The target is a NIPSNAP family protein from Chloroflexota, or possibly one domain of it: MICFYSNQRKVNVIYELRIYECFAGKLSNLHDRFANHTMKLFEKQGITNIGYWVTDVGPNSNELTYILGFKDAAHRTKSWENFRNDPEWQKVFEESHADGIIVKNVRNQILIPTPYSPVK

The starting binder was a nanobody with this sequence: QVQLQESGGGLVQPGGSLRLSCAASGSIGSINFMGWYRQTPGNQRELVATIYSSGDTKYADSLKGRFTISRENAENTVYLQMNSLKPEDTAIYYCKYGSIGPLFTLEEYWGQGTQVTVSS

In silico complex, binder last:
């Protein structure tokens, strides 16, 4: 009898879509923070970077869209807790607002891939 | 809502010292940073020092060594010890409070400011 329910590998089983809408003229500040700091700090906490996009055609072009991966819901909860308590990230966050507030609104969704998705 | 109560400003001779304090009350976030900025007429506010809830500190390069920021976490109160004061330190000193929300947005508040005058 072969056991098919054993999970022996680290696989991202849930994803989080996040959309940051910026104030006018502030999207580049957000790009700099993510490119230079935040993506690395996500990996430090075991959060998987899946992808980062800007809107080419759509209702709002002043936003950053990105997807993160997590092993499961418990991993997501712990990883976000560790990330928000990371002193290195807290300094990066505070310093990125030296010229004012940059993010106007954040929307998110927690996603489970379909069986046919290339990203599983 | 956060309220900030500043005190400790005043008139002092060159070479003297002052200790500013700022007490935060209301809806205090567990992850926060507090600090001091100063402003002279016709200029933008400039950083003096920041202290994070972790205990980490940051100083404006020109003021390092003369000014020390500290905090009393139990009372959400920060202090700025200003030593070897010079006429150039004359300014309005503003307390700033910032916290990181659940979706990683910034909430920020400013004090009313306290005047520091260094003059013989």
């Amino acid at each position: 009898m072969i056991c098919f329910y054993s999970n022996q590998r680290k696989v991202n089983v849930i994803y989080e879509l996040r959309i940051y809408e910026c104030f006018a003229g502030k999207l580049s500040n957000l790009h700099d923070r993510f490119a230079n700091h935040t993506m690395k700090l996500f990996e430090k906490q075991g959060i998987t970077n899946i992808g980062y996009w800007v809107t080419d055609v759509g209702p709002n072009s002043n936003e950053l869209t990105y997807i993160l991966g997590f092993k499961d819901a418990a991993h997501r909860t712990k990883s976000w807790e560790n990330f928000r308590n990371d002193p290195e990230w807290q300094k990066v966050f505070e310093e990125s607002h030296a010229d004012g507030i940059i993010v106007k609104n954040v929307r998110n969704q927690i996603l489970i891939p379909t069986p046919y998705s290339p990203v599983k | 809502q956060v309220q900030l109560q500043e005190s400790g400003g005043g008139l002092v001779q060159p070479g003297g010292s002052l200790r500013l304090s700022c007490a935060a009350s209301g809806s205090i976030g567990s992850i926060n940073f507090m600090g001091w900025y100063r402003q002279t007429p016709g200029n933008q506010r400039e950083l003096v020092a920041t202290i994070y809830s972790s205990g980490d500190t940051k100083y404006a390069d020109s003021l390092k060594g003369r000014f020390t920021i500290s905090r009393e976490n139990a009372e959400n109160t920060v202090y700025l010890q200003m030593n070897s004061l010079k006429p150039e330190d004359t300014a309005i000193y503003y307390c700033k409070y910032g916290s990181i929300g659940p979706l990683f947005t910034l909430e920020e508040y400013w004090g009313q400011g306290t005047q520091v005058t260094v003059s013989s």

The site spans a helical stretch of the target from W80 to A98, the loop after it, and strand residues including R18 and V106. Numbering is sequential along each chain, with no antibody scheme. All structures and binding effects here were computed, so they are plausible predictions rather than measurements.

In the starting model, the binder's CDR3 set F104 against the target's W80, F83, R84 and W89, with binder residues I100, L103 and L106 packing nearby. From CDR1, I31 and F33 rested on the target's helical surface. CDR2 supplied Y52 and salt bridges from D56 and K58. Every mutation below is in the binder.

With F104D in place, the target was predicted to be engaged worse than by the starting design. The phenylalanine had nestled among the target's W80, F83, R84 and W89, whereas the aspartate variant could not be placed reliably. A short, charged side chain is costly to bury and probably could not replace a ring in such aromatic surroundings.

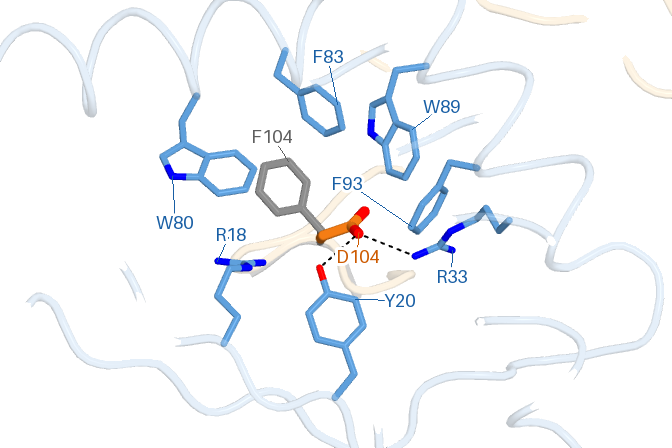
F104D, with the old side chain in gray, the new one in orange, and target residues including W80, F83 and W89 in blue. Only one of the repeated predictions is pictured each time, with dashes for its possible hydrogen bonds; the text follows the consensus of the predictions, so the two can differ.

Given Y52F+S54Q+L106P, the binder's predicted hold tightened, making this the best design so far. F52 still lay against the target's Q90, K91 and E94, though without tyrosine's hydrogen bond to E94. Q54 hydrogen-bonded to the target's Q90, where serine had rested on P87. P106 kept leucine's contacts with the target's F93 and H97 and added I101 and V103. The binder's E108 also reached target I101, while K58 stopped packing against target E95. Proline may both shape the loop and suit this nonpolar patch, but the credit cannot be divided. All three mutations were carried forward.

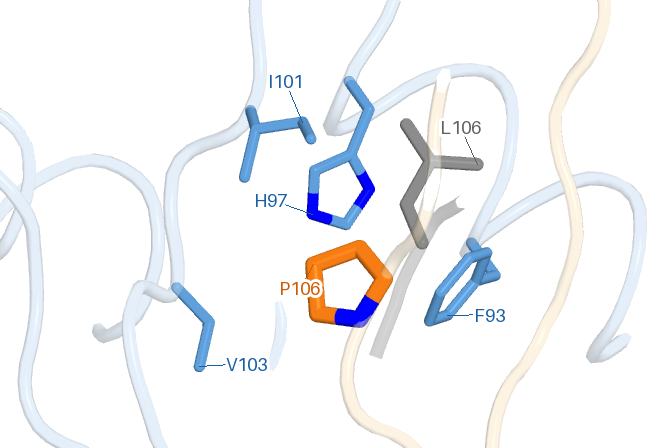
L106P beside the target's F93, H97, I101 and V103.

F33A+F52W+L103I, when placed in the best design so far, shifted predicted binding sharply for the worse. No dependable complex emerged. The mutations removed a ring beside the target's F93 and E94, enlarged one beside Q90 and K91, and altered the branching of a leucine lying on target V106 and N108. Which mattered most is unclear.

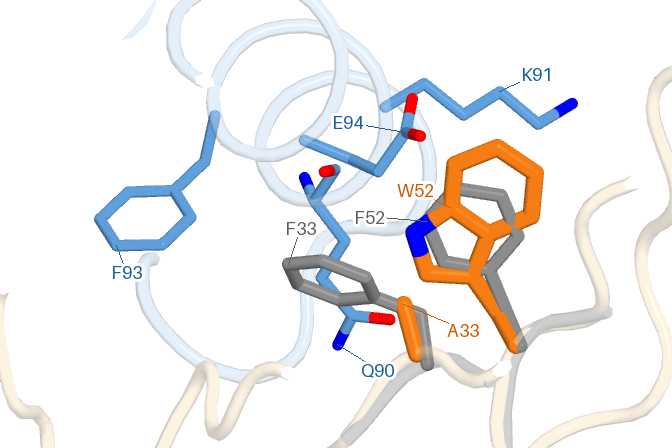
F52W and F33A near the target's Q90, K91, F93 and E94, with the variant laid onto the earlier design's pose.

With G101D+L103V+T105L, the target was predicted to be engaged far less well. The binder's G101 and L103 had made backbone hydrogen bonds to the target's R84 and R18, respectively, while T105 only grazed the target. The variant's position was uncertain. Replacing glycine and adding a branch near the backbone might have distorted CDR3.

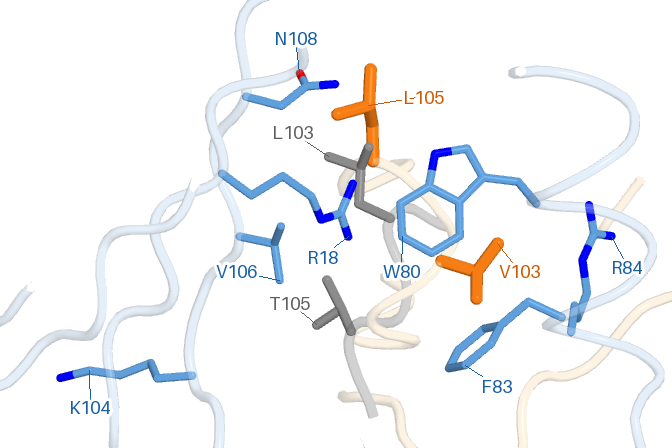
L103V and T105L near the target's R18, K104, V106 and N108.

The predicted hold loosened greatly with I31Y+F52L+L103V. I31 had packed against the target's R84 and Q90, so all three mutations reshaped existing contacts, one in each CDR. With no trustworthy placement to inspect, none can be singled out.

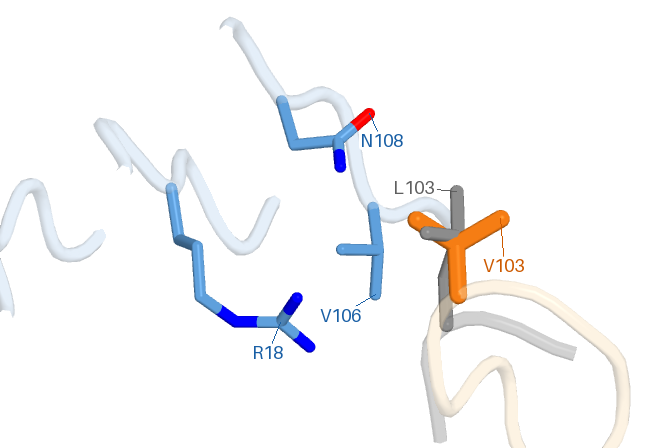
L103V beside the target's R18, V106 and N108.

D56G+L103Q+P106L moved predicted binding strongly in the unfavorable direction. G56 had no steady contact to replace the salt bridge to the target's K91. Q103 kept the backbone bond to target R18 and the contact with V106 but lost N108, and L106 no longer reached target V103. These losses may have added up.

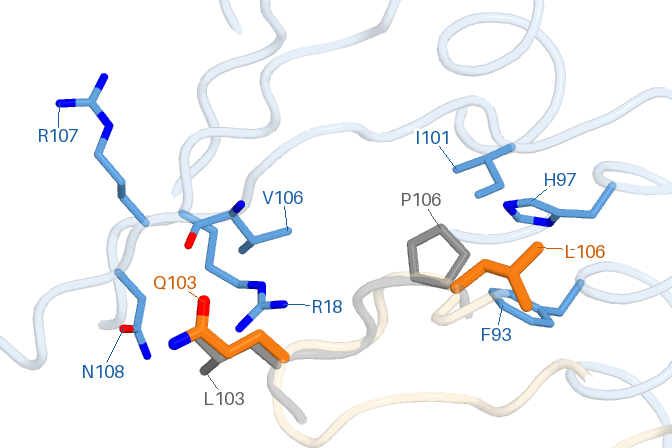
L103Q and P106L among target residues including R18, F93, H97, I101 and V106.

With D56S alone, predicted engagement was far worse than for the best design so far. Aspartate had packed against the target's K91 and paired with its charge, whereas serine merely brushed E94. Neither serine nor glycine can form that salt bridge, which suggests that the negative charge mattered here.

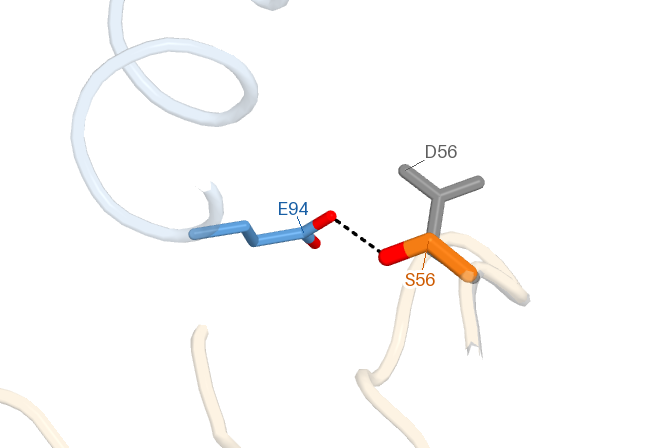
D56S near the target's E94, with the old binder laid onto the new pose.

Once I31Y+L103Y+F104L was introduced, the predicted hold weakened greatly. The binder could not be positioned with confidence. Two aliphatic contact residues had become bulky rings, and the ring facing the target's W80 and F83 had become aliphatic. Staying broadly hydrophobic was apparently not enough.

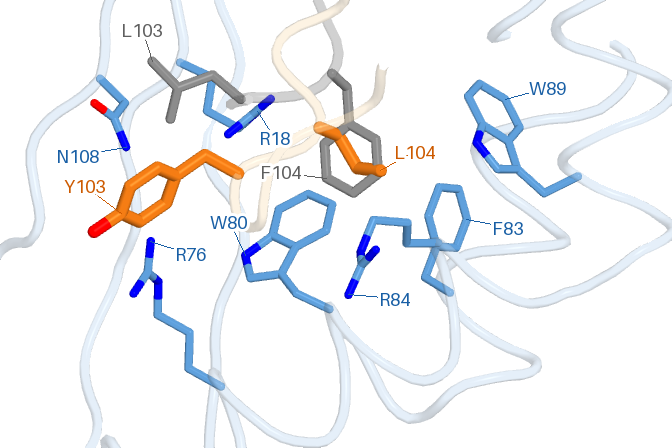
F104L and L103Y near the target's R18, W80, F83, W89 and N108.

F33S shifted predicted binding favorably and was carried forward into a new best design so far. Phenylalanine had packed against the target's F93 and E94, while serine only skimmed E94. The backbone bond from the binder's G101 to target R84 also disappeared. These losses do not explain a gain. Removing the ring may have let neighboring loops settle differently, since in this design the binder's F52 lay against target E94, E95 and A98.

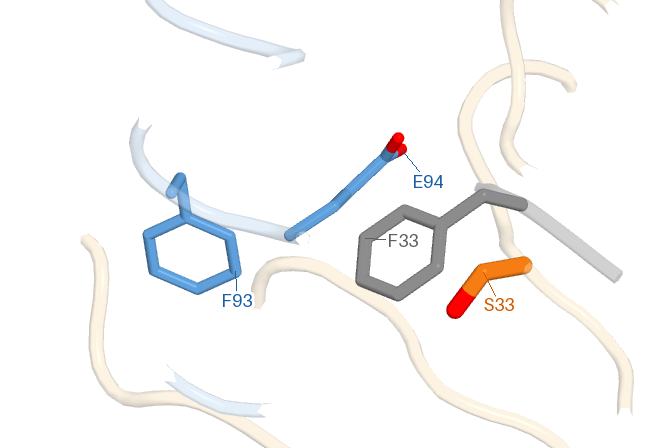
F33S beside the target's F93 and E94.

With S53L+K96R+L103H in place, the target was predicted to be engaged far worse, and the binding arrangement was unresolved. The binder's S53 had hydrogen-bonded to target E94 through both backbone and side chain, and its K96 to the backbone of target H97. Leucine lacks serine's hydroxyl, arginine changes the donor geometry, and histidine is more polar than the leucine it replaced. Any of these could have contributed.

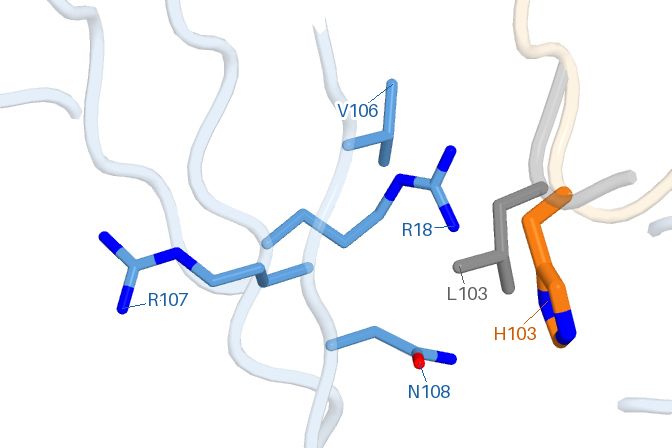
L103H beside the target's R18, V106, R107 and N108.

The predicted hold loosened with I31F. Isoleucine had touched the target's R84 and Q90, while phenylalanine left R84 and spread across W89, Q90, F93 and E94. The binder's Q54 also traded its hydrogen bond to target Q90 for one to the backbone of P87. The ring touched more of the target but may have disturbed the surrounding fit.

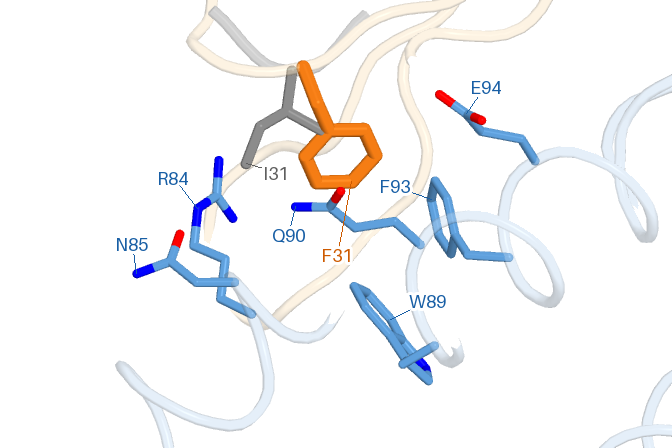
I31F among the target's R84, W89, Q90, F93 and E94.

E108Y, placed in the best design so far, made predicted binding much worse. Glutamate had packed against the target's I101, and the tyrosine variant yielded no reliable complex. A ring might seem a natural partner for isoleucine, and this modest contact does not explain so large an effect.

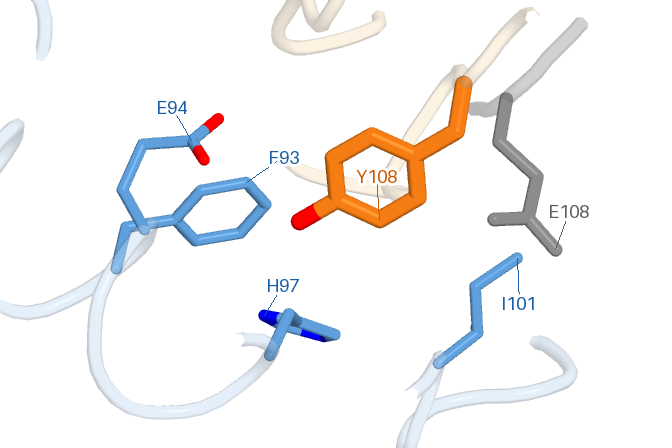
E108Y near the target's F93, E94, H97 and I101.

With T105Y, the target was predicted to be engaged less well. Threonine had only grazed the target's K104 and V106, whereas tyrosine packed against its N105 and V106, and the binder's G101 regained its backbone bond to R84. The added contacts leave the decline unexplained.

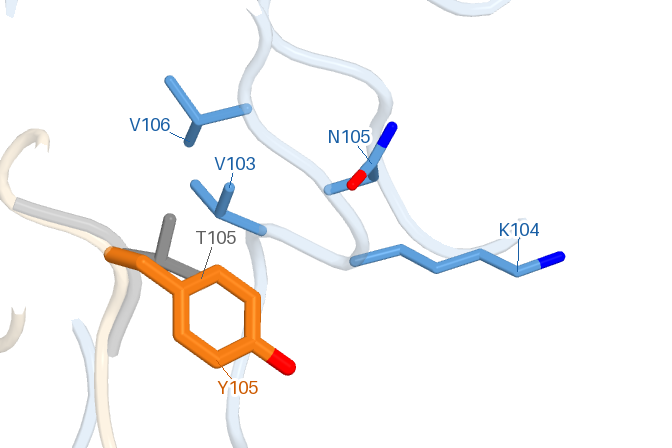
T105Y beside the target's V103, K104, N105 and V106.

Given I31Q, the binder's predicted hold slackened. Glutamine kept the contact with the target's Q90 and added a hydrogen bond to E94, and the bond from binder G101 to target R84 returned. Like phenylalanine, however, glutamine gave up packing against R84. Isoleucine's compact, branched shape may fit better between that arginine and Q90.

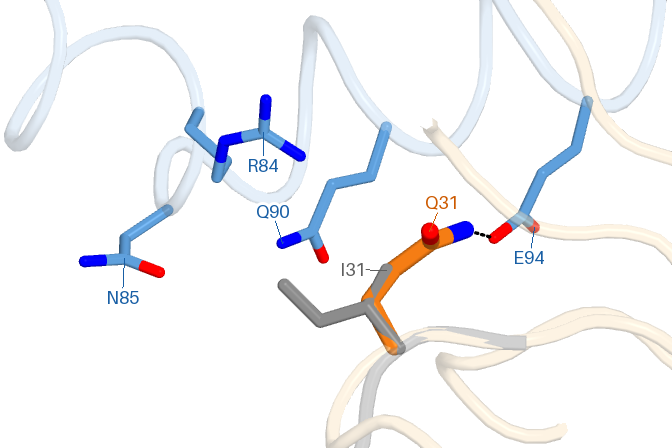
I31Q near the target's R84, N85, Q90 and E94.

I31G+L103Y+P106A shifted predicted binding steeply downward. G31 scarcely reached the target, Y103 kept the backbone bond to target R18 but left V106 and N108, and A106 lost target V103. The binder's F52 also came away from target A98. A restored G101 backbone bond and closer packing of binder T105 on target V106 apparently could not offset these losses.

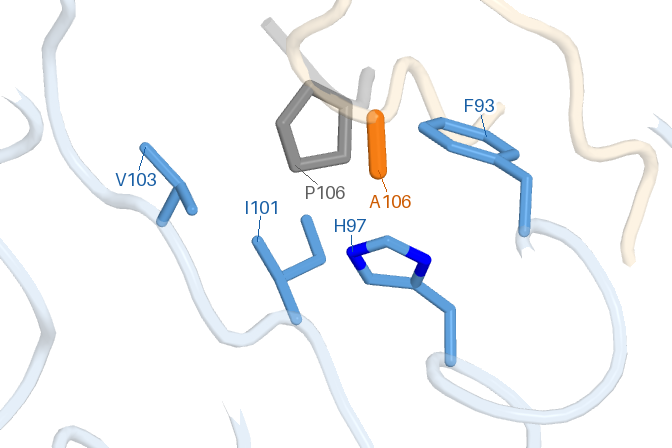
P106A beside the target's F93, H97, I101 and V103.

With E108D in place, predicted engagement was far poorer, with no credible placement. Aspartate keeps the charge but is one methylene shorter, so it may not reach the target's I101. Together with the tyrosine result, this suggests a need for glutamate's particular length and shape, although the contacts do not establish why.

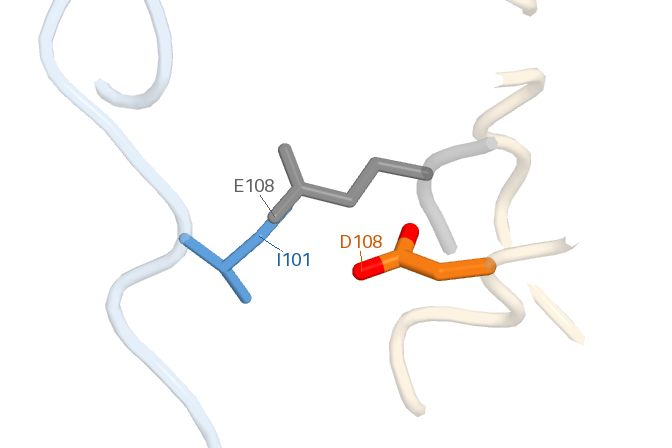
E108D beside the target's I101.

The predicted hold loosened greatly with F52N. The ring had lain across the target's E94, E95 and A98, and without it the complex was not reliably modelled. Glutamates offer nonpolar stems as well as charged tips, and a small polar amide probably could not cover that surface.

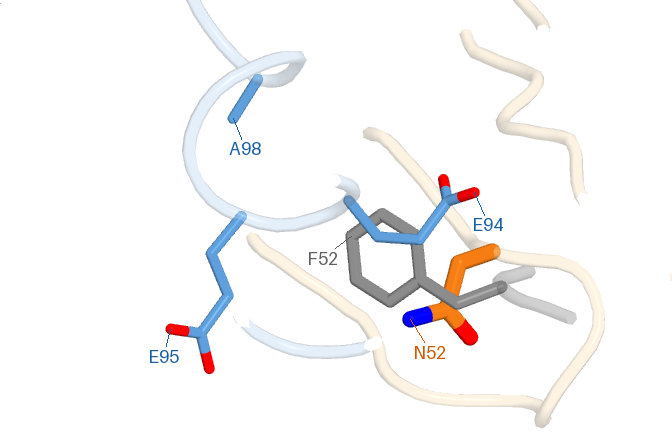
F52N near the target's E94, E95 and A98.

L103G+F104D+P106L had a strongly unfavorable effect on predicted binding. The binder's position became uncertain after changes to CDR3 residues facing the target's strand, aromatic cluster and I101 patch. F104D had already been unfavorable alone in the starting design, so it plausibly contributed here.

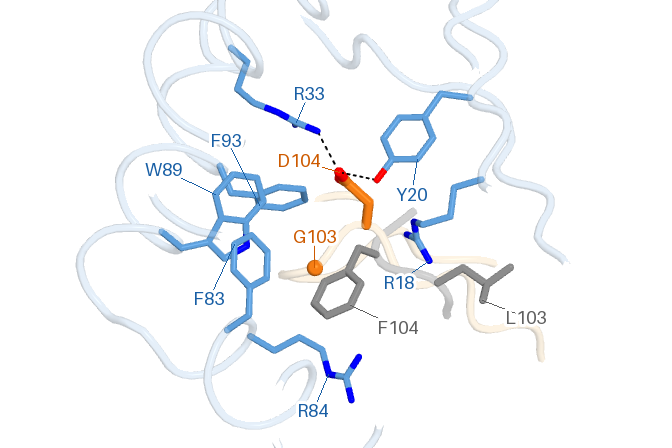
F104D and L103G near the target's R18, Y20, F83, W89 and F93.

With F52W+S53D+F104L, the target was predicted to be engaged far worse than by the best design so far. No convincing complex was obtained. Aspartate would put a negative charge where serine had bonded to the target's E94, while the other mutations replaced two well-packed phenylalanines. Repulsion and poorer fit are both possible causes.

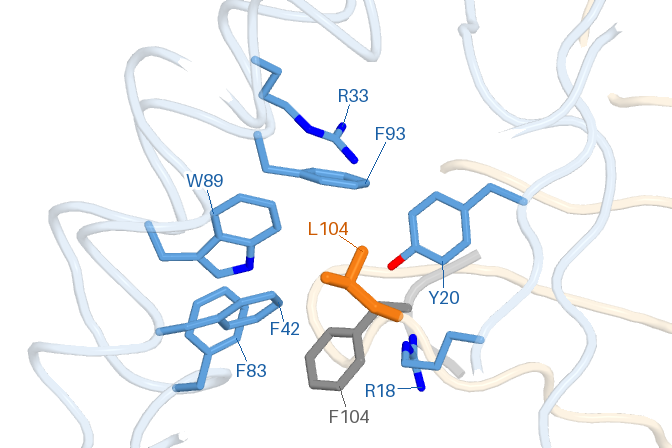
F104L among target residues including Y20, F83, W89 and F93.

The best design overall carried F33S+Y52F+S54Q+L106P. It was predicted to bind far better than the starting nanobody, and its interface was modelled with confidence: QVQLQESGGGLVQPGGSLRLSCAASGSIGSINSMGWYRQTPGNQRELVATIFSQGDTKYADSLKGRFTISRENAENTVYLQMNSLKPEDTAIYYCKYGSIGPLFTPEEYWGQGTQVTVSS

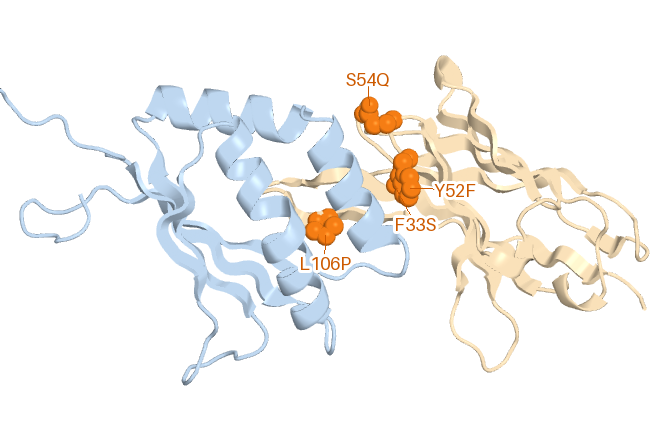
The whole final complex, with the target in pale blue, the binder in pale orange, and side chains that differ from the start as orange spheres.

The predictions favor a binder whose CDR3 covers the target's nonpolar surface. That means phenylalanine at 104 against target W80, F83, R84 and W89, isoleucine at 100 against W89 and F93, and proline at 106 against F93, H97, I101 and V103. Leucine at 103 packed against target V106 and N108 while its backbone bonded to R18. The evidence for the binder's L103 and P106 came only from combined mutations, and I100 was never varied.

Along the target's helical face, the predictions favor isoleucine at binder position 31, a small serine at 33, a ring at 52 and aspartate at 56 to pair with target K91. The binder's S53 and Q54 supplied hydrogen bonds to target E94 and Q90, and glutamate was preferred at 108, beside target I101. The predictions argue against a charge at 104, a small polar residue at 52, loss of the charge at 56, and larger rings at 31, 105 or 108. Extra contacts alone did not make a design better.